# A nanobody against a RelE/ParE family toxin

The site on this type II toxin-antitoxin system RelE/ParE family toxin, from Xanthomonadaceae, posed a mixed chemical problem. Its helices offered small nonpolar side chains and a tryptophan alongside glutamates, while its loops set arginine and glutamine beside hydrophobic residues. A nanobody had to cover the nonpolar surface without leaving charged and polar groups buried and unpaired.

Target sequence: MKPARWRPLALRDVDEAAAWYGAEGGLALELAFTKALESAVTTLMRNPAAGSSRHAVVLKLPQIRVWPLKRFPYLLFYNERATDIVIWRVLHMQRDIPAWMSAHP

Starting nanobody (VHH) sequence: QLQLVESGGGLVQPGGSLRLSCEASGSTFSSNNMAWYRQAPGKQRELVAWIFTDGSTIYADSVKGRFTISRDNAKNTVYLQMNSLRPEDTAIYYCAAWDPYSTDRAGHWGKGTPVTVSS

Modelled complex:
């Protein structure tokens, strides 16, 4: 089981998403989002190869893998290292990824 | 375009029950998360219950154990069964739909159905 390390931008992604769900649905919806994220990270800590590598070429980030959150329209972007996994981004499938893909042609 | 019409509101005594219905028109109902919100006079709108496209649910703490949200995708309808009603449940109840894949994060809202809990 490899521990997860979070890049600062990934933490900001989480803060932004959680704040939006908290504004729309209060603590109950906010906690449901963070619990879905926690579950996804735990899955990847146990099986770092589980995520899809289909975005690696387009993003020019050859070790990037992608894992969807359950029930929420967010993708977790990460890579596996020898002793850990690194969480790069947590992005909304439709709203955030087109902008990120355009910035990393 | 998704349009939402609530019904089933009314006057009820404390301890009573009501069932709210929200009928959606449009081809995308089954791909939306659905929710009930309420707004009491002078208060901000608050989530009451949320149902995901897979049928799983979330409730505000104030209604857990008393309210049940459900959906019928064949009828394009979401329901709120409200039991053991209290005066503090008095509000206008709104049906809302969120497309999880929408680029604008905008929700679709009904016009609301009033619920009054009073003796």
């Amino acid at each position: 089981m490899k521990p997860a390390r979070w890049r600062p931008l990934a933490l900001r992604d989480v803060d932004e998403a959680a704040a939006w769900y908290g504004a729309e649905g209060g603590l109950a919806l906010e906690l449901a989002f963070t619990k879905a994220l926690e579950s996804a990270v735990t899955t990847l800590m146990r099986n770092p190869a589980a995520g899809s590598s289909r975005h690696a070429v387009v993003l020019k980030l050859p070790q990037i893998r992608v894992w969807p959150l359950k029930r929420f329209p967010y993708l977790l972007f990460y890579n596996e290292r020898a002793t850990d996994i690194v969480i790069w981004r947590v992005l909304h499938m439709q709203r955030d990824i087109p902008a990120w893909m355009s910035a990393h042609p | 375009q998704l349009q939402l019409v609530e019904s089933g509101g009314g006057l009820v005594q404390p301890g009573g029950s009501l069932r709210l219905s929200c009928e959606a028109s449009g081809s995308t109902f089954s791909s939306n998360n659905m929710a009930w919100y309420r707004q009491a006079p002078g208060k901000q709108r608050e989530l009451v219950a949320w149902i995901f496209t897979d049928g799983s649910t979330i409730y505000a703490d104030s209604v857990k154990g008393r309210f049940t949200i459900s959906r019928d995708n064949a009828k394009n309808t979401v329901y709120l069964q409200m039991n053991s009603l209290r005066p503090e449940d008095t509000a206008i109840y709104y049906c809302a739909a969120w497309d999880p894949y929408s680029t604008d994060r905008a929700g679709h809202w009904g016009k609301g159905t009033p619920v009054t809990v009073s003796s």

Binding was never measured, and every structure and outcome here came from computational prediction. Numbering is sequential along each chain and follows no antibody scheme. Each variant carried substitutions in the binder and was compared with the parent sequence, meaning the best design up to that point.

## CDR3 and CDR2 against the target's loops

Y101I + S102Y + R105T was predicted to be damaging. In the parent sequence, binder Tyr101 lay against target Met93 and Gln94, and binder Ser102 grazed target His92. Binder Arg105 rested on target Trp20 and Arg95, despite the latter's like charge, and hydrogen-bonded to target Tyr74. The variant could not be placed reliably, and the three effects could not be separated.

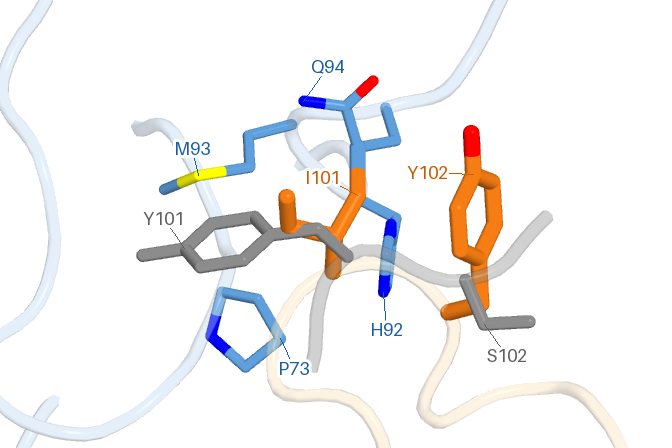
Y101I and S102Y near target Pro73, His92, Met93 and Gln94, with old side chains in gray, new ones in orange and target residues in blue. Only one of the repeated predictions is pictured each time, with dashes for its possible hydrogen bonds; only those that persist from model to model count as bonds in the text.

In CDR2, F52N + D54S + Y59A also came out as damaging. Binder Phe52 had covered target Arg71 and Phe72, binder Asp54 had leaned on the same arginine, and binder Tyr59 had only brushed target Ala28. No dependable complex emerged, perhaps because the smaller side chains covered too little of this loop.

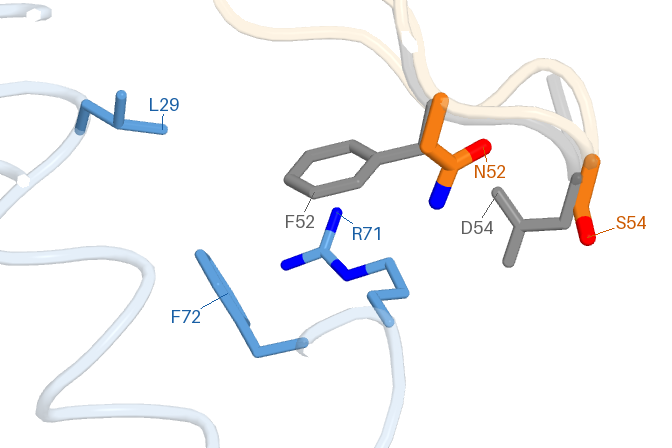
F52N and D54S beside target Leu29, Arg71 and Phe72, with the variant laid onto the parent's pose.

R105Y alone was predicted to be damaging. The binding orientation became uncertain, which suggested that a rigid ring could not replace the flexible arginine, with its reach along target Trp20 and its hydrogen bond to target Tyr74.

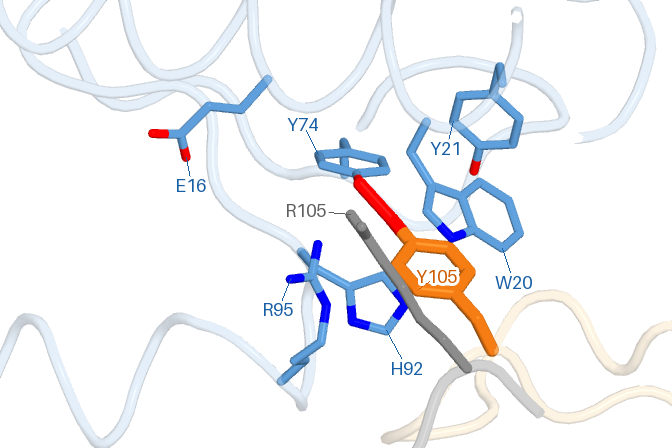
R105Y among target Glu16, Trp20, Tyr21, Tyr74, His92 and Arg95.

## The helical face

The prediction for I58M was that it would be damaging. Binder Ile58 had sat against target Ala28 and Ala32. A longer, more flexible methionine may have fitted this shallow surface poorly, although there was no trustworthy placement to confirm it.

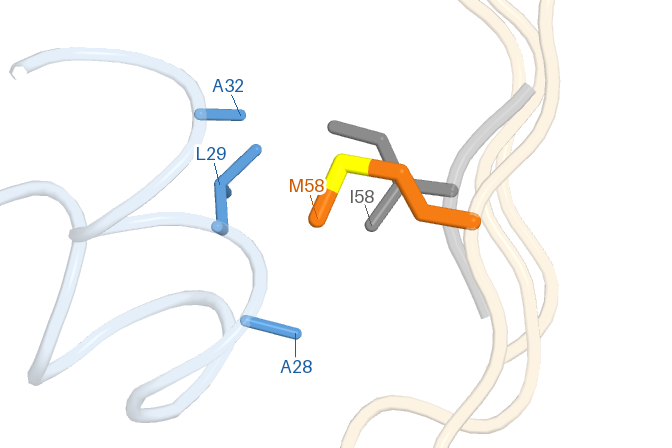
I58M opposite target Ala28, Leu29 and Ala32.

I58V + W98Y was predicted to be advantageous, and both substitutions entered the parent sequence. Binder Val58 kept the contact with target Ala28 but no longer reached Ala32. At binder position 98, tryptophan's contact with target Trp20 gave way to a tyrosine that lay against target Glu24 and hydrogen-bonded to it. Pairing a hydroxyl with that carboxylate was a plausible source of the gain, but neither substitution was tested alone.

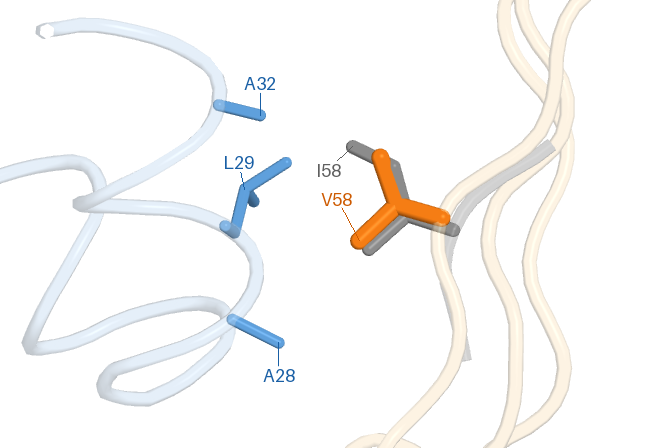
I58V opposite target Ala28, Leu29 and Ala32.

## CDR3 around target Trp20, Tyr74 and Gln94

T103N + R105Y was predicted to be severely damaging. Binder Thr103 had rested on target Gln94, close to where binder Arg105 met target Trp20, Tyr74 and Arg95. The variant had no well-defined position on the toxin. R105Y had already been unfavorable in the earlier parent, but the asparagine's share remained unknown.

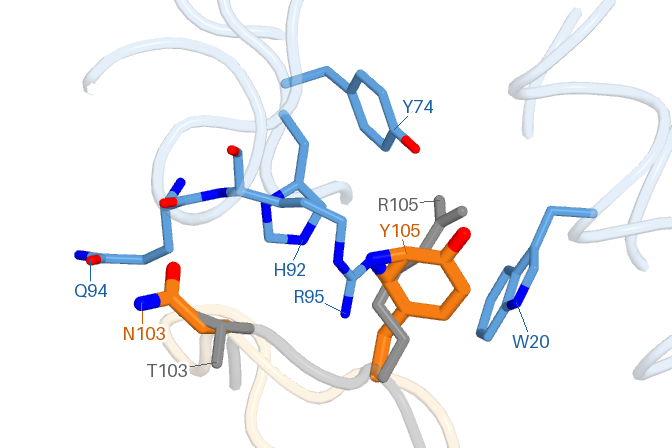
R105Y and T103N with target Trp20, Tyr74, His92, Gln94 and Arg95.

P100G + S102D + R105K likewise emerged as highly damaging. Binder Gly100 scarcely reached target Pro73, where proline had made firm contact, and binder Asp102 only skimmed target His92 and Gln94. Binder Lys105 kept the positive charge but merely grazed target Trp20 and made no bond to target Tyr74. Packing also lapsed between binder Tyr98 and target Glu24, and between binder Thr103 and target Gln94. A new salt bridge from binder Asp104 to target Arg95 apparently could not compensate.

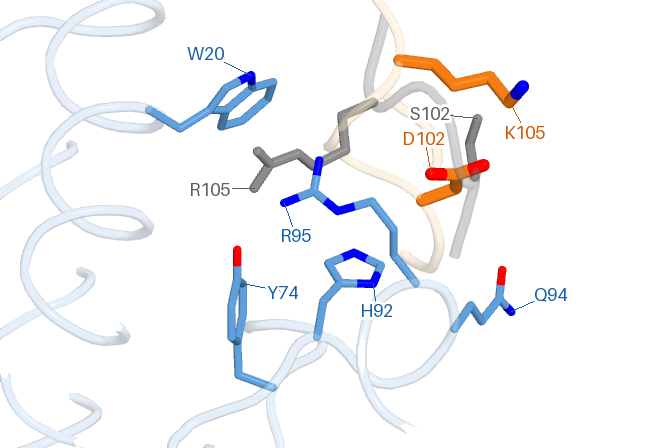
R105K and S102D with target Trp20, Tyr74, His92, Gln94 and Arg95.

On its own, R105I was predicted to be strongly damaging. Isoleucine is shorter than arginine and has no side-chain group that could hydrogen-bond to target Tyr74, which may explain why the binder found no settled orientation.

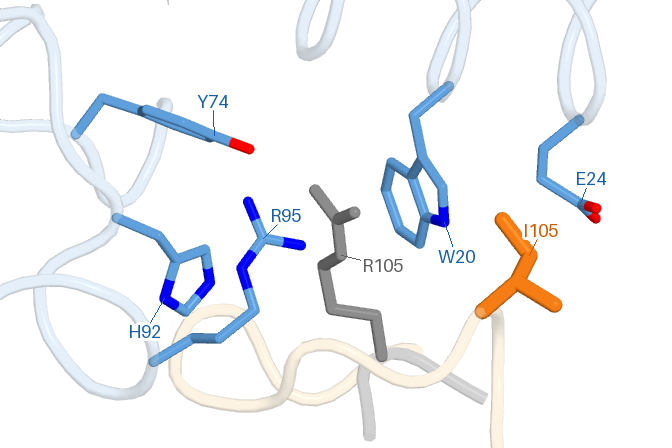
R105I among target Trp20, Glu24, Tyr74, His92 and Arg95.

The charge reversal R105E was also severely damaging in the prediction. Because binder Arg105 sat near target Arg95, a glutamate might have turned repulsion into attraction, yet no reliable complex resulted. The arginine's packing and hydrogen bond seemed to be worth more than the cost of its charged neighbor.

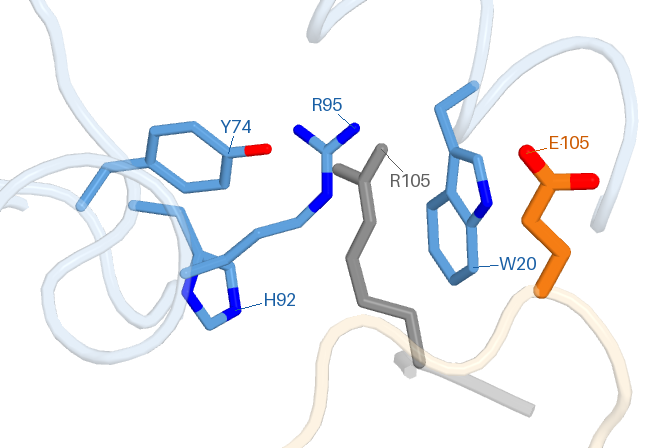
R105E near target Trp20, Tyr74, His92 and Arg95, with the variant laid onto the parent's pose.

Y101W + R105I was predicted to be damaging. Binder Trp101 stayed on target Met93 and Gln94 but lacked the contact with target Pro73 that tyrosine made in this parent. Binder Ile105 nestled against target Trp20, His92 and Arg95 without bonding to target Tyr74, and binder Tyr98 lost its packing against target Glu24. The penalty was smaller than for R105I alone, so the tryptophan appeared to offset part of it.

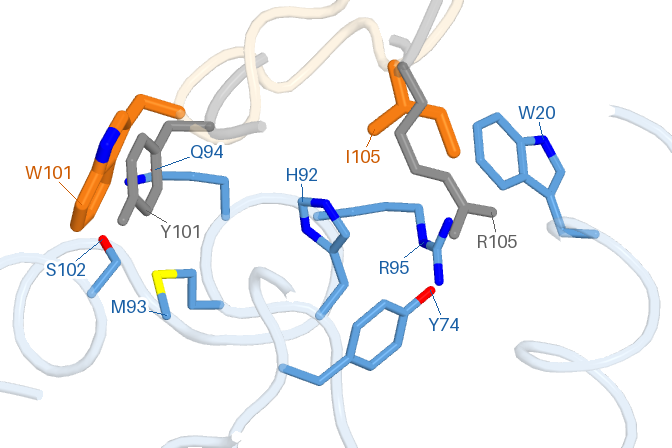
R105I and Y101W with target Trp20, Tyr74, His92, Met93, Gln94 and Arg95.

T103R was predicted to be advantageous and was carried forward. Like the threonine, binder Arg103 lay against target Gln94, but it also hydrogen-bonded to that residue's backbone. The longer side chain probably helped by bringing a donor within reach of the carbonyl.

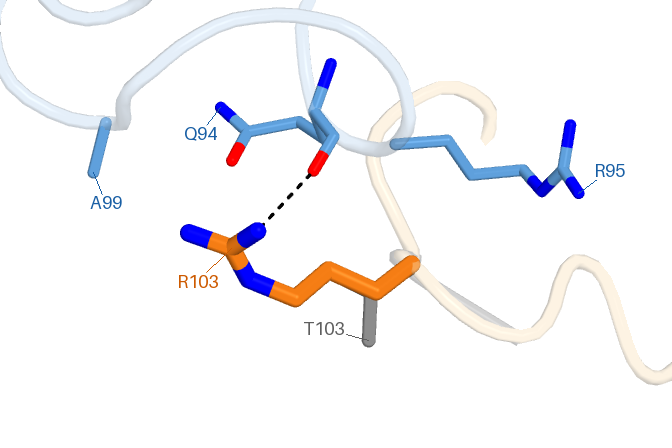
T103R beside target Gln94, Arg95 and Ala99.

## Target Pro73 and its surroundings

Against this new parent sequence, Y59F + P100K + R105M was computed to be damaging. Binder Phe59 remained as marginal to target Ala28 as tyrosine had been. Binder Lys100 preserved the contact with target Pro73 and made a backbone hydrogen bond to target His92. Binder Met105, however, retained only a light touch on target Trp20, and binder Tyr101 came away from target Met93. The lost arginine contacts were the likeliest cause, though this variant did not isolate them.

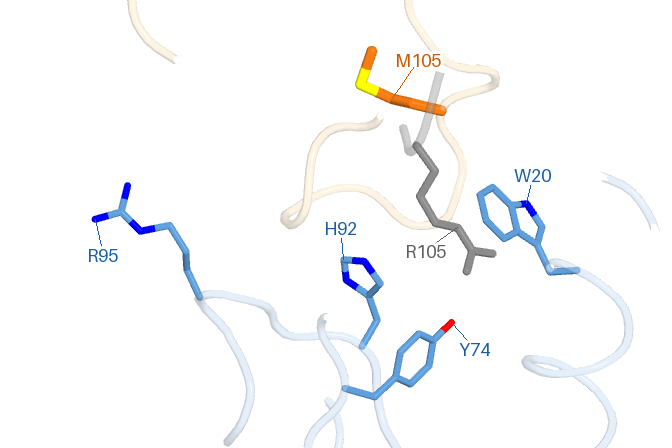
R105M among target Trp20, Tyr74, His92 and Arg95.

T28I + P100E + R105L was predicted to be highly damaging. Binder Thr28, in CDR1, had made no consistent contact, whereas binder Pro100 had met target Pro73 and binder Arg105 had engaged target Trp20, Tyr74, His92 and Arg95. Leucine could not supply the arginine's hydrogen bond, but the modelled complex was too uncertain to say more.

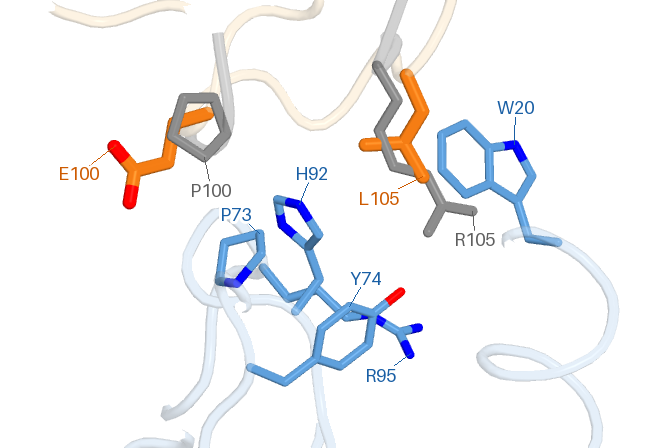
R105L and P100E with target Trp20, Pro73, Tyr74, His92 and Arg95.

A severely damaging effect was also predicted for F52Q + R103S + R105E. Together these removed the ring lying on target Arg71 and Phe72, the arginine bonded to target Gln94, and the arginine bonded to target Tyr74. With both CDR2 and CDR3 altered, the binder could not be positioned with confidence.

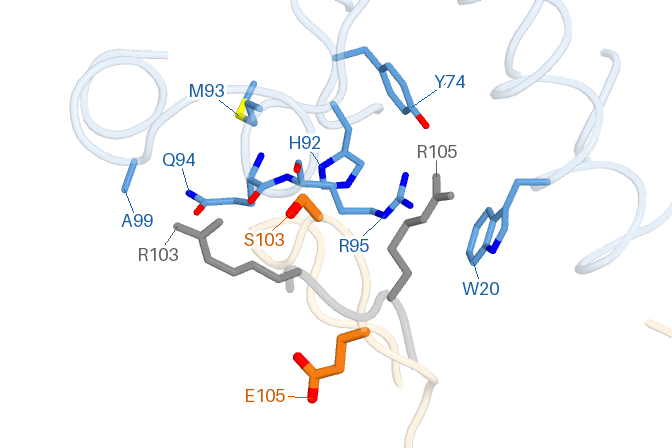
R105E and R103S near target Trp20, Tyr74, His92, Gln94 and Arg95, with the variant laid onto the parent's pose.

P100Y + R103S was predicted to be tolerated, ranking about level with the parent sequence, which was retained. Binder Tyr100 spread across target Phe72, Pro73 and Met93 and hydrogen-bonded to the backbone of that phenylalanine. Binder Ser103 still met target Gln94 but gave up the hydrogen bond, and binder Tyr101 lost target Met93. The gains and losses may have cancelled.

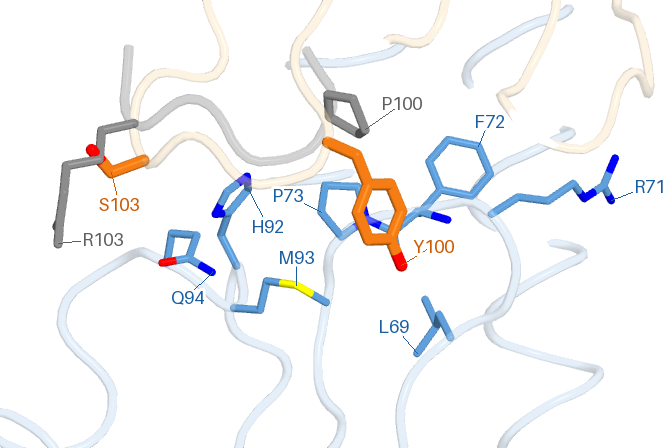
P100Y and R103S with target Arg71, Phe72, Pro73, His92, Met93 and Gln94.

F52N + P100A came out as strongly damaging. Binder Phe52 and Pro100 had between them covered target Arg71, Phe72 and Pro73. Shrinking both plausibly left too little nonpolar contact on that loop, and no convincing arrangement was found even with binder Arg105 intact.

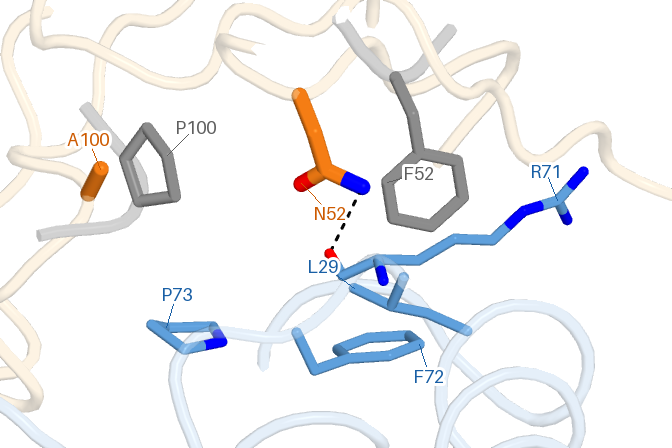
F52N and P100A beside target Leu29, Arg71, Phe72 and Pro73.

## Target Arg71 and the flanks of CDR3

S56G + R103T + G107P was predicted to be advantageous and became the parent sequence. Binder Gly56 gave up serine's hydrogen bond to target Arg71, while binder Asp54 gained a salt bridge to that arginine. Binder position 103 returned to threonine, keeping contact with target Gln94 but losing the bond to its backbone. Binder Pro107 lightly touched target Glu24, where glycine had made no steady contact. The salt bridge or a stiffer CDR3 could have accounted for the gain, but no single substitution could be credited.

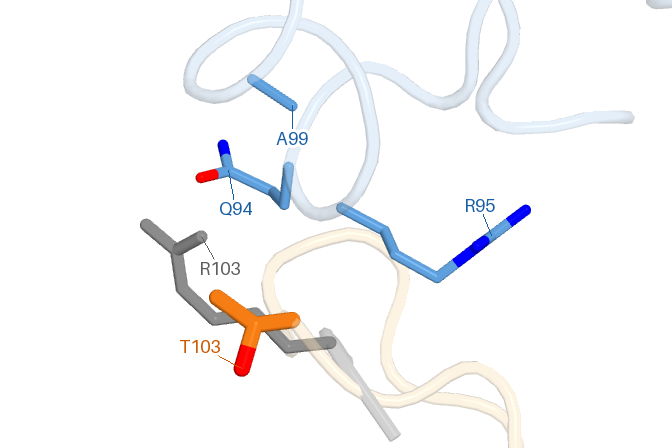
R103T beside target Gln94, Arg95 and Ala99.

F52W + D54Q was predicted to be severely damaging. A neutral glutamine could not sustain binder Asp54's salt bridge to target Arg71, and tryptophan may have been too bulky where phenylalanine had fitted against target Arg71 and Phe72. Neither explanation could be checked, since the variant's placement was unreliable.

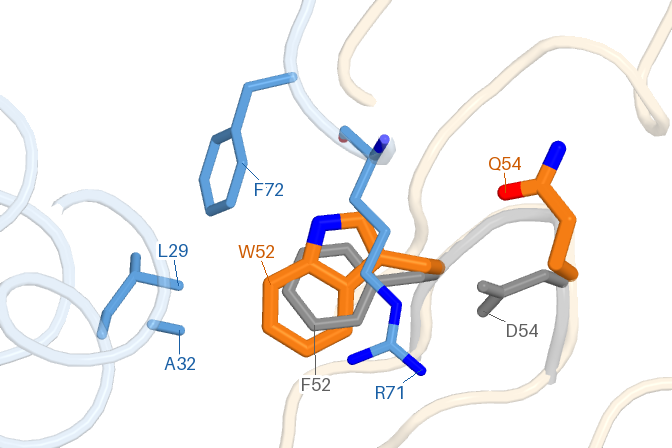
F52W and D54Q near target Leu29, Ala32, Arg71 and Phe72, with the variant laid onto the parent's pose.

For G56Y + R105K, the predicted effect was highly damaging. Binder Tyr56 made fuller contact with target Arg71 than glycine had, and binder Tyr98 gained contact with target Trp20. Binder Lys105 still lay against target Trp20 and the like-charged Arg95. It lacked three interactions that arginine made in this parent: a salt bridge to target Glu16, the hydrogen bond to target Tyr74 and packing against target His92. Lysine's single amino group probably could not serve as many partners as a broad guanidinium group.

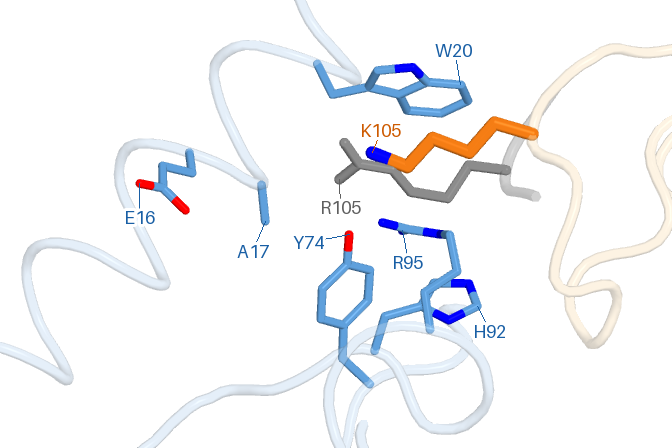
R105K among target Glu16, Ala17, Trp20, Tyr74, His92 and Arg95.

## The interface as a whole

The best design differed from the start by S56G + I58V + W98Y + G107P. It ranked far above the starting sequence, and its interface was predicted with confidence.

Final sequence: QLQLVESGGGLVQPGGSLRLSCEASGSTFSSNNMAWYRQAPGKQRELVAWIFTDGGTVYADSVKGRFTISRDNAKNTVYLQMNSLRPEDTAIYYCAAYDPYSTDRAPHWGKGTPVTVSS

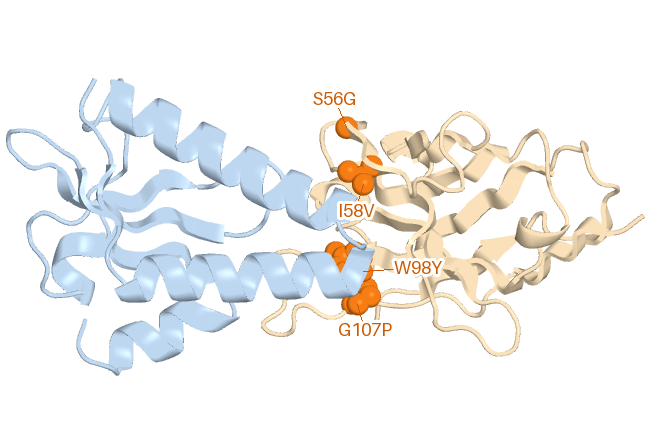
The whole final complex, with the target in pale blue, the binder in pale orange and the side chains that differ from the start as orange spheres.

The predictions most consistently favored arginine at binder position 105, where it lay against target Trp20, His92 and Arg95 and made polar bonds to target Tyr74 and Glu16. Every variant that replaced it ranked lower. Tyrosine, isoleucine and glutamate did so alone, and lysine, methionine, leucine and threonine did so in combinations.

At target Arg71 and Phe72, the favored arrangement had binder Phe52 supplying an aromatic face, binder Asp54 a negative charge and binder Asn33 a hydrogen bond to the arginine's backbone. Variants with a polar or larger residue at position 52 all fared worse, though each carried other substitutions.

On the helical face, the predictions favored hydrogen-bonding aromatics, binder Tyr37 and Tyr98, around target Glu24. Nonpolar binder Leu47, Trp50 and Val58 covered target Gly25, Leu29 and Ala28, respectively. Binder positions 100 and 103 seemed more permissive: tyrosine at 100 was tolerated alongside serine at 103, and both threonine and arginine at 103 suited target Gln94.

The predictions argued against replacing binder Arg105 to relieve its apparent charge conflict, putting a long methionine at binder position 58, or changing binder Phe52 and Asp54 together.